The target is a PAAR repeat-containing protein from Massilia.

Target sequence: MRRHHITLGARTTADGVVTSASSAMSIDGARIALEGDEVSCHGCGATGAIVCTGPRTPERHDGRLVALENDLCACNCATPPRLLPIQRVRYQTVAQDAA

Starting nanobody, numbered sequentially along the chain: EVQLVESGGGLVQPGGSLTLSCAASGFTASDYVIAWYRQAPGKKRELVAGISTSGGLFYMDSVKGRFTISRDNAKNSVYLQMNSLRAEDTAVYYCAALDTYYDAYTYWGQGTLVTVSS

Predicted complex (target, then binder):
């Protein structure tokens, strides 16, 4: 399956917004976000952080994993929101489990 | 039977230091994202710092440079070293484990009180 890169301004399933993107790389003028970058979560009203999970090629910038589609937002929500991409140009192709 | 037990809270003067511990049982802490949250009286609980399954560390801006998170896999524990404490750091501190499988879920400890006061 495809997991698209997350950039500054990407949204979450809880209407959150990625508000920092610490990499030096950009896609269509928006910087690529990394694990630990900040998310403003409107679902719980707190500032959260990107948490990388699930299958990936471990691509890193400055020792931090590149954030991908469906990575989590560690905020105050009981069910952590998932990140949604705003670009479809760059992605990783990762193994899909039948589970 | 996921359990998280926080310890190390107490009363400390401004500028002081404390080390909080989060002991995990019923699961291997390195398989989960472990995060520290805090809740001051009358405020919403907020994220403070965390450590991912990959060993990546993250800190919210309000604590960067003052707090350090670490993990000891042999003791199945995560620690929060808090330095240069301020009155606004007064809160109940919670350790949380984020289940990262398909239906991600947050497990919470019971909390440990940190009071920063003269």
């Amino acid at each position: 399956m495809r997991r698209h890169h997350i950039t500054l301004g990407a949204r979450t399933t809880a209407d959150g917004v990625v508000t920092s993107a610490s990499s030096a790389m950009s896609i269509d003028g928006a910087r690529i976000a990394l694990e630990g970058d900040e998310v403003s979560c409107h679902g719980c009203g707190a500032t959260g952080a990107i948490v990388c999970t699930g299958p990936r090629t471990p691509e890193r910038h400055d020792g931090r994993l590149v954030a991908l589609e469906n990575d989590l937002c560690a905020c105050n929500c009981a069910t952590p929101p998932r990140l949604l991409p705003i670009q479809r140009v760059r992605y990783q192709t990762v193994a899909q489990d039948a589970a | 039977e996921v359990q998280l037990v926080e310890s190390g809270g107490g009363l400390v003067q401004p500028g002081g230091s404390l080390t909080l511990s989060c002991a995990a049982s019923g699961f291997t802490a390195s398989d989960y994202v472990i995060a520290w949250y805090r809740q001051a009286p009358g405020k919403k609980r907020e994220l403070v710092a965390g450590i991912s399954t990959s060993g990546g560390l993250f800190y919210m801006d309000s604590v960067k440079g003052r707090f350090t998170i670490s993990r000891d896999n042999a003791k199945n524990s995560v620690y929060l070293q808090m330095n240069s404490l301020r009155a606004e750091d007064t809160a109940v501190y919670y350790c949380a484990a984020l289940d990262t499988y398909y239906d991600a879920y947050t497990y919470w400890g019971q909390g440990t009180l940190v009071t920063v006061s003269s």

All structures and changes in binding described here are computed predictions, and none has been measured.

The first mutant carries Y105->G in the nanobody's CDR3 loop, and predicted binding is weaker. Y105 only grazes target A78 and P80, yet with glycine there the binder cannot be placed reliably. Those light contacts explain little, though glycine's flexibility may loosen the loop. The starting design remains the best design so far.

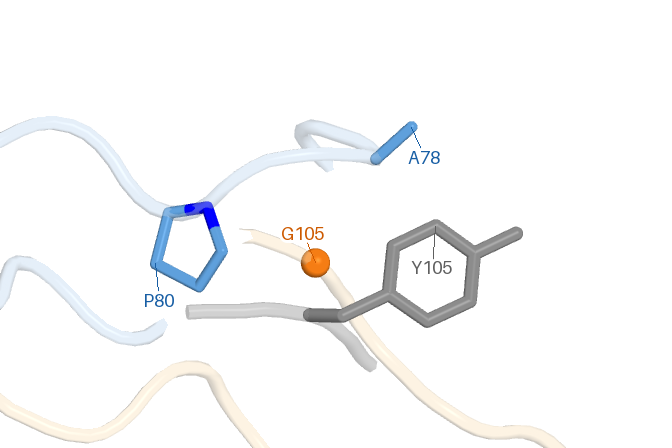
Y105->G beside target A78 and P80, with the old side chain in gray, the new one in orange and target residues in blue. Only one of the repeated predictions is pictured each time, with dashes for its possible hydrogen bonds; only those that persist from model to model count as bonds in the text.

Pairing A29->V in CDR1 with S54->G in CDR2 leaves predicted binding about the same. Neither alanine nor valine at 29 makes a lasting contact, and glycine at 54 gives up only a faint touch on target E35, R60 and L65. Neither substitution is kept.

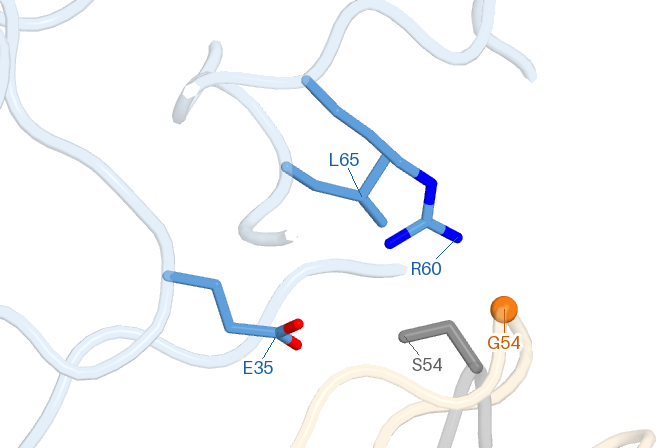
S54->G near target E35, R60 and L65.

With Y101->V in CDR3, predicted binding is essentially unchanged. The tyrosine brushes target R82, while the shorter valine has no consistent partner. The ring seems to contribute little, but valine offers no gain, so Y101 stays.

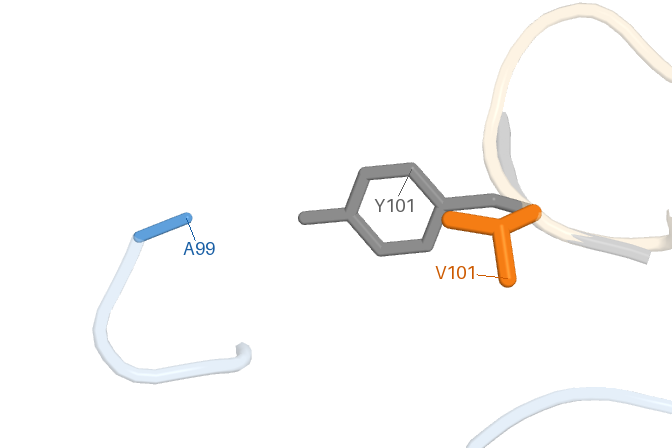
Y101->V shown with target A99.

L98->D and T100->R, both in CDR3, make predicted binding far weaker. L98 rests against target A74 and P80, and T100 lightly meets target T53 and L72. The mutant has no dependable binding position and is dropped. Burying charges against this largely nonpolar surface is probably costly, although the two effects cannot be separated.

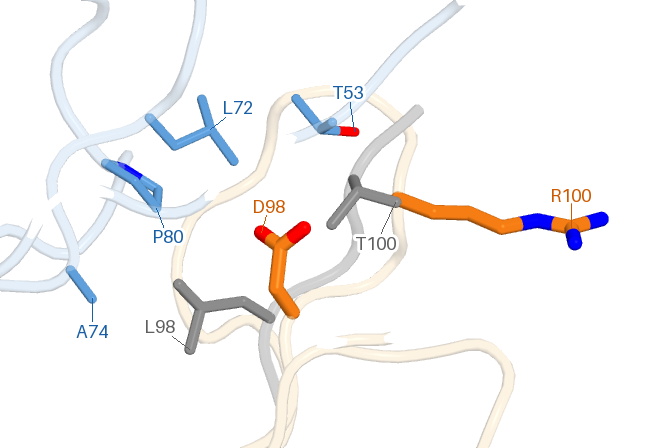
L98->D and T100->R laid onto the earlier design's pose, with target T53, L72, A74 and P80.

The CDR3 substitution A104->W gives weaker predicted binding. Alanine's methyl group fits against target L72 and P80, whereas tryptophan leaves the arrangement of the complex uncertain. Even a hydrophobic site has limited room, and the indole may be too large for this one. Alanine is retained.

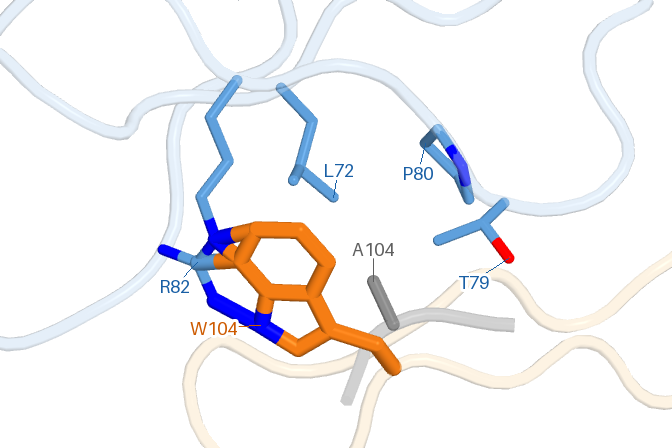
A104->W among target L72, T79, P80 and R82.

For V33->K in CDR1, predicted binding is much weaker. V33 makes a hydrophobic contact with target V51, and with lysine no convincing complex emerges. A long, charged side chain likely suits this valine pairing poorly, and V33 stays.

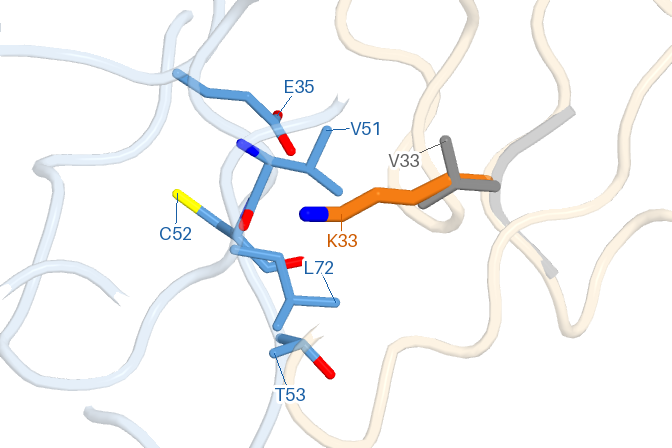
V33->K laid onto the earlier design's pose, with target E35, V51, C52, T53 and L72.

The next mutant combines L57->T in CDR2 with T100->I and T106->Y in CDR3, and predicted binding is stronger. Position 57 has no stable contact before or after. I100 settles against target T53 and L72, which threonine hardly reached, plausibly because it offers more nonpolar surface. At 106, hydrogen bonds to the backbone of target A78 give way to one with the backbone of target C75, and the tyrosine lies against target P80.

Elsewhere, binder D61 gains a backbone hydrogen bond to target E38. Binder Y37 and L98 lose their packing against target C75 and A74, respectively, and binder R45 loses a hydrogen bond to target N76. No substitution can be credited alone, and all three pass into the best design so far.

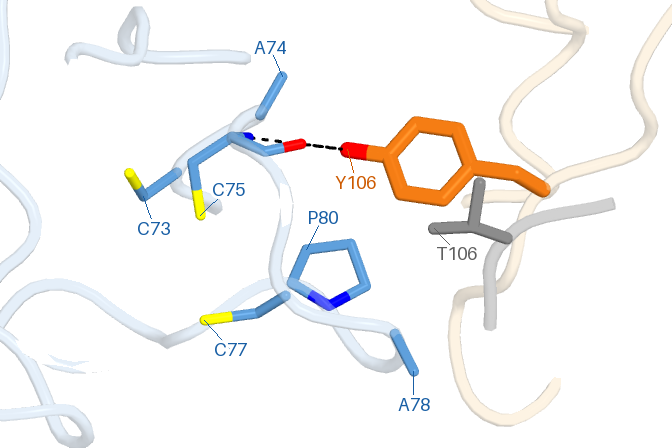
T106->Y with target C73, A74, C75, C77, A78 and P80.

On that background, F58->S in CDR2 with L98->P and I100->V in CDR3 weakens predicted binding greatly. All three remove nonpolar bulk: F58 covers target G36, A49 and V51, L98 meets target P80, and I100 meets target T53 and L72. Proline may also distort the backbone at 98. The mutant cannot be positioned with confidence and is discarded.

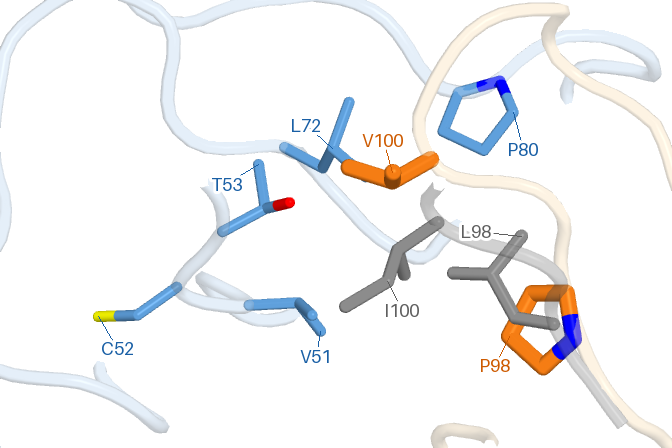
I100->V and L98->P laid onto the earlier design's pose, with target V51, C52, T53, L72 and P80.

When S54->T and F58->S in CDR2 accompany Y105->F in CDR3, predicted binding is far weaker, and none is kept. No reliable complex shows the new contacts. The changes at 54 and 105 are conservative and affect marginal contacts, so suspicion falls on losing the F58 ring from target G36, A49 and V51. Both mutants containing F58->S fare badly, but neither isolates it.

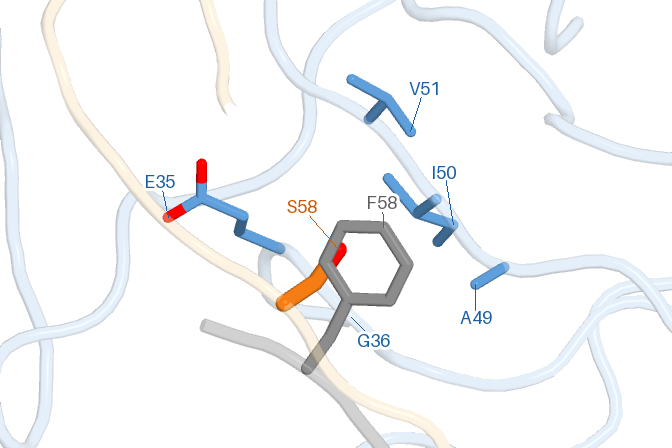
F58->S with target E35, G36, A49, I50 and V51.

S54->R in CDR2 and Y106->W in CDR3 together leave predicted binding about level. R54 brings a positive charge near target R60. W106 loses tyrosine's hydrogen bond to the target C75 backbone but lies against target A74 as well as P80. Gains and losses may cancel, or each may be small, and the pair is not adopted.

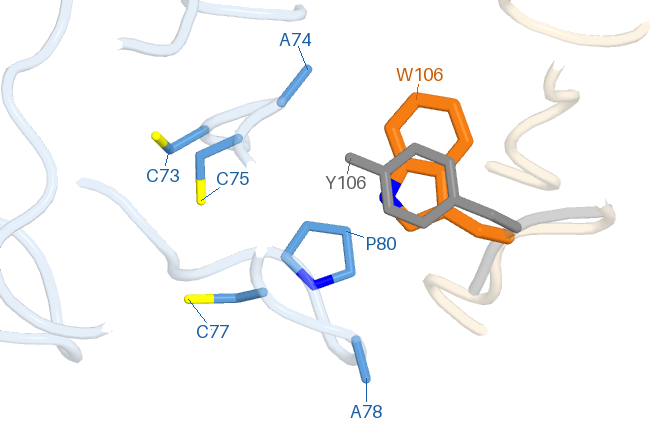
Y106->W with target C73, A74, C75, C77, A78 and P80.

Tried alone, S54->G makes no appreciable difference to predicted binding. Serine's glancing contacts with target E35, R60 and L65 disappear again, suggesting that they matter little in this design. Serine remains.

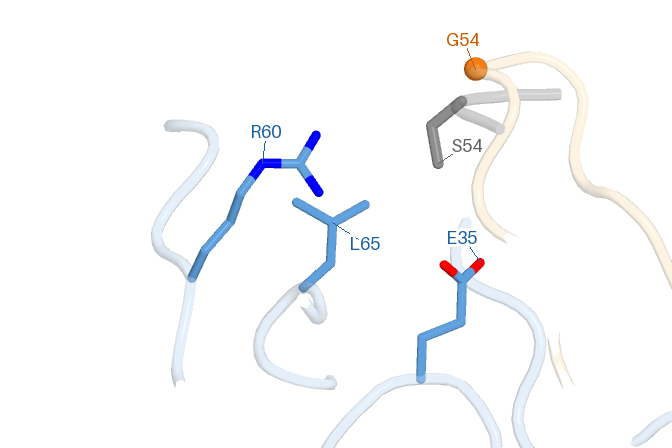
S54->G beside target E35, R60 and L65.

With S52->T in CDR2 and A104->P in CDR3, predicted binding becomes stronger. S52 hydrogen bonds to target E35, while threonine, with its extra methyl group, presses against that residue. P104 keeps alanine's partners, target L72 and P80, and binder R45 regains its hydrogen bond to target N76. Proline may stiffen the loop in a useful shape, though its share of the gain is unknown. Both substitutions join the best design so far.

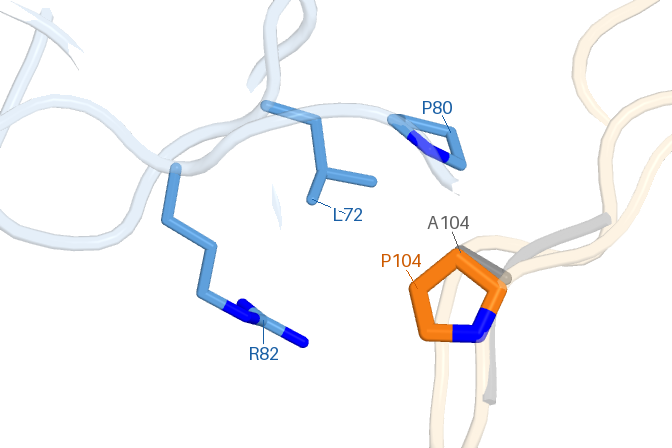
A104->P with target L72, P80 and R82.

The CDR3 pair L98->G and Y105->L yields much weaker predicted binding. Glycine removes the side chain that rests on target P80, and leucine replaces a tyrosine that skims target A78 and P80. The binder's placement becomes uncertain, perhaps through both lost packing and a looser loop. The mutant is set aside.

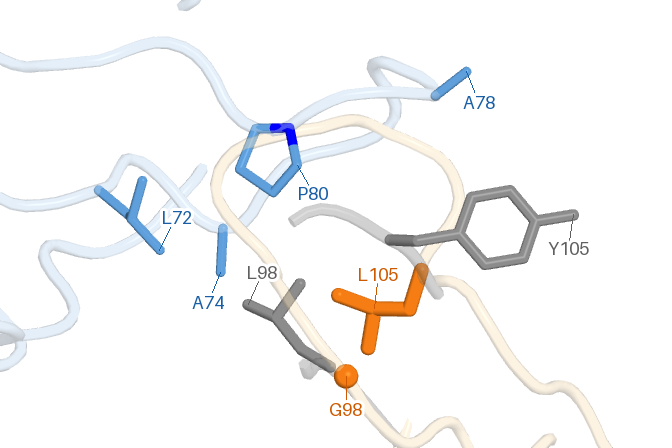
L98->G and Y105->L laid onto the earlier design's pose, with target L72, A74, A78 and P80.

P104->A and Y106->T restore two starting residues in CDR3, and predicted binding is far weaker. Alanine still meets target P80 but loses target L72, while threonine keeps neither of tyrosine's contacts with target C75 and P80. Binder I100, although unchanged, also loses its packing against target T53 and L72, which suggests that these loop residues position one another. P104 and Y106 stay.

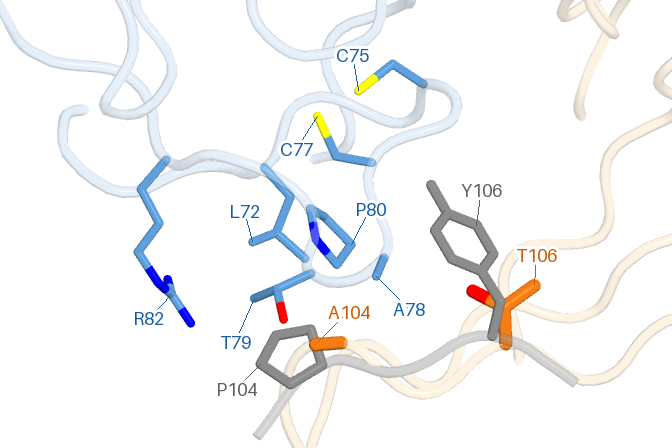
P104->A and Y106->T with target L72, C75, C77, A78, T79, P80 and R82.

Combining T52->I in CDR2 with Y102->F and Y105->K in CDR3 weakens predicted binding. Isoleucine still lies against target E35 but has no hydroxyl to offer its carboxylate. F102 loses tyrosine's contact with the target's C-terminal A99, and K105 loses the slight touch on target A78 and P80. Any of these could contribute, and none is carried forward.

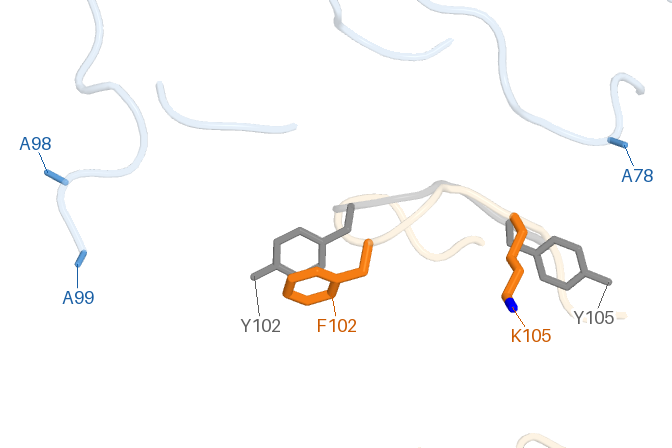
Y102->F and Y105->K with target A78, A98 and A99.

After G56->T in CDR2, predicted binding is stronger. Glycine scarcely reaches target E35, whereas threonine hydrogen bonds to it and nestles against both E35 and target R64. The gain belongs to this one substitution, probably because threonine supplies a hydroxyl for the carboxylate along with modest bulk. This mutant becomes the best design so far.

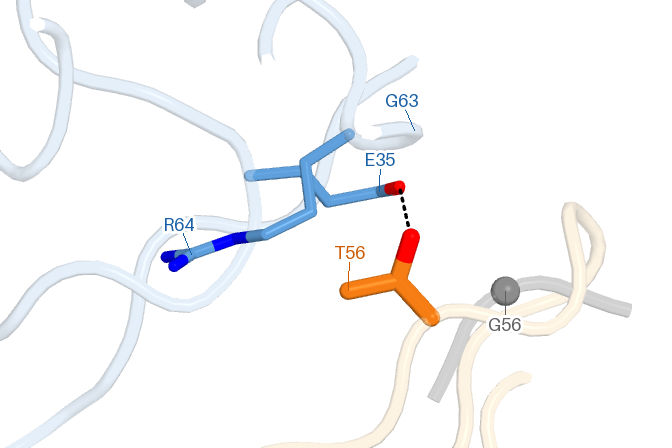
G56->T with target E35, G63 and R64.

For T56->K in CDR2 with Y101->L and P104->Q in CDR3, predicted binding is much weaker. Lysine loses the hydrogen bond to target E35 and, although still touching target R64, puts like charges together. L101 loses a faint contact with target T53, and Q104 gives up proline's packing against target L72 and P80.

The binder also shifts. Its L47 moves from target G48 to target C75 and N76, and its K64 forms a salt bridge with target E38, while its R45 and T52 lose hydrogen bonds to target N76 and E35, respectively. The new contacts apparently do not compensate, and the mutant is dropped.

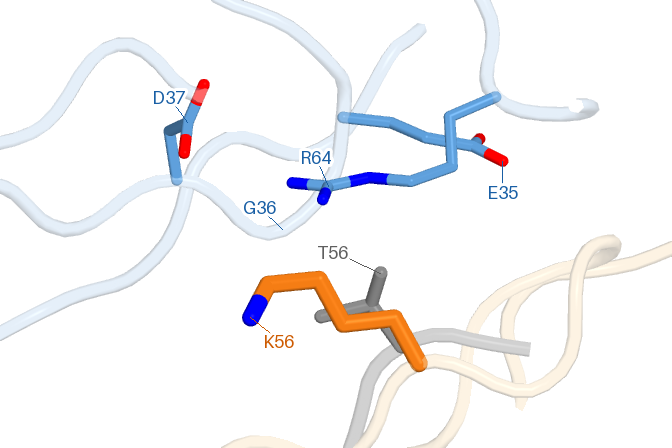
T56->K with the old binder laid onto the new pose, showing target E35, G36, D37 and R64.

The best design overall carries S52->T, G56->T, L57->T, T100->I, A104->P and T106->Y. Its predicted binding is far stronger than that of the starting design, and its interface is modelled with confidence.

Final sequence: EVQLVESGGGLVQPGGSLTLSCAASGFTASDYVIAWYRQAPGKKRELVAGITTSGTTFYMDSVKGRFTISRDNAKNSVYLQMNSLRAEDTAVYYCAALDIYYDPYYYWGQGTLVTVSS

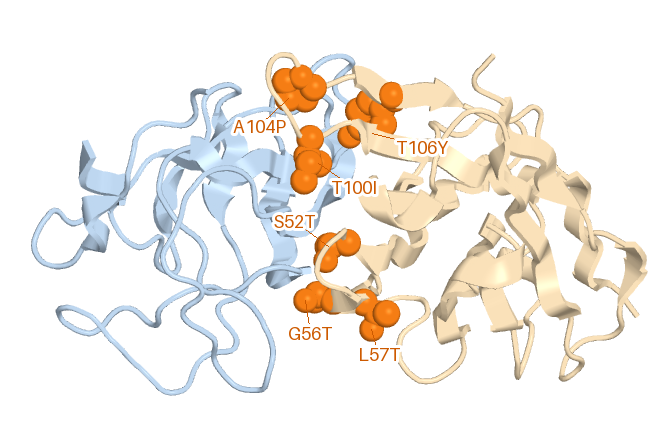
The whole final complex, with the target in pale blue, the binder in pale orange and side chains that differ from the start as orange spheres.

The predictions favor a CDR3 that fits nonpolar side chains against target T53, L72 and P80: leucine at 98, isoleucine at 100 and a compact proline at 104. At binder position 106 they favor an aromatic ring, with tyrosine also bonding to the target C75 backbone. In CDR2 they favor small hydroxyl-bearing residues around target E35. Binder T52, S54 and T56 all hydrogen bond to it in the final model, with the clearest evidence of benefit at 56.

The modelled interface also rests on hydrophobic binder residues V33, against target V51, and F58, against target G36 and A49. Framework residues Y37, R45, L47 and M60 meet target C75, N76, G48 and T47, respectively, and binder D61 sits near the like charge of target E38, but no mutant tests these positions.

The predictions argue against charge at binder position 33, great bulk at 104 and glycine at 105. Less directly, since the evidence comes from combined substitutions, they also discourage charges at 98 and 100, shrinking F58 or L98, and placing a positive side chain at 56 beside target R64.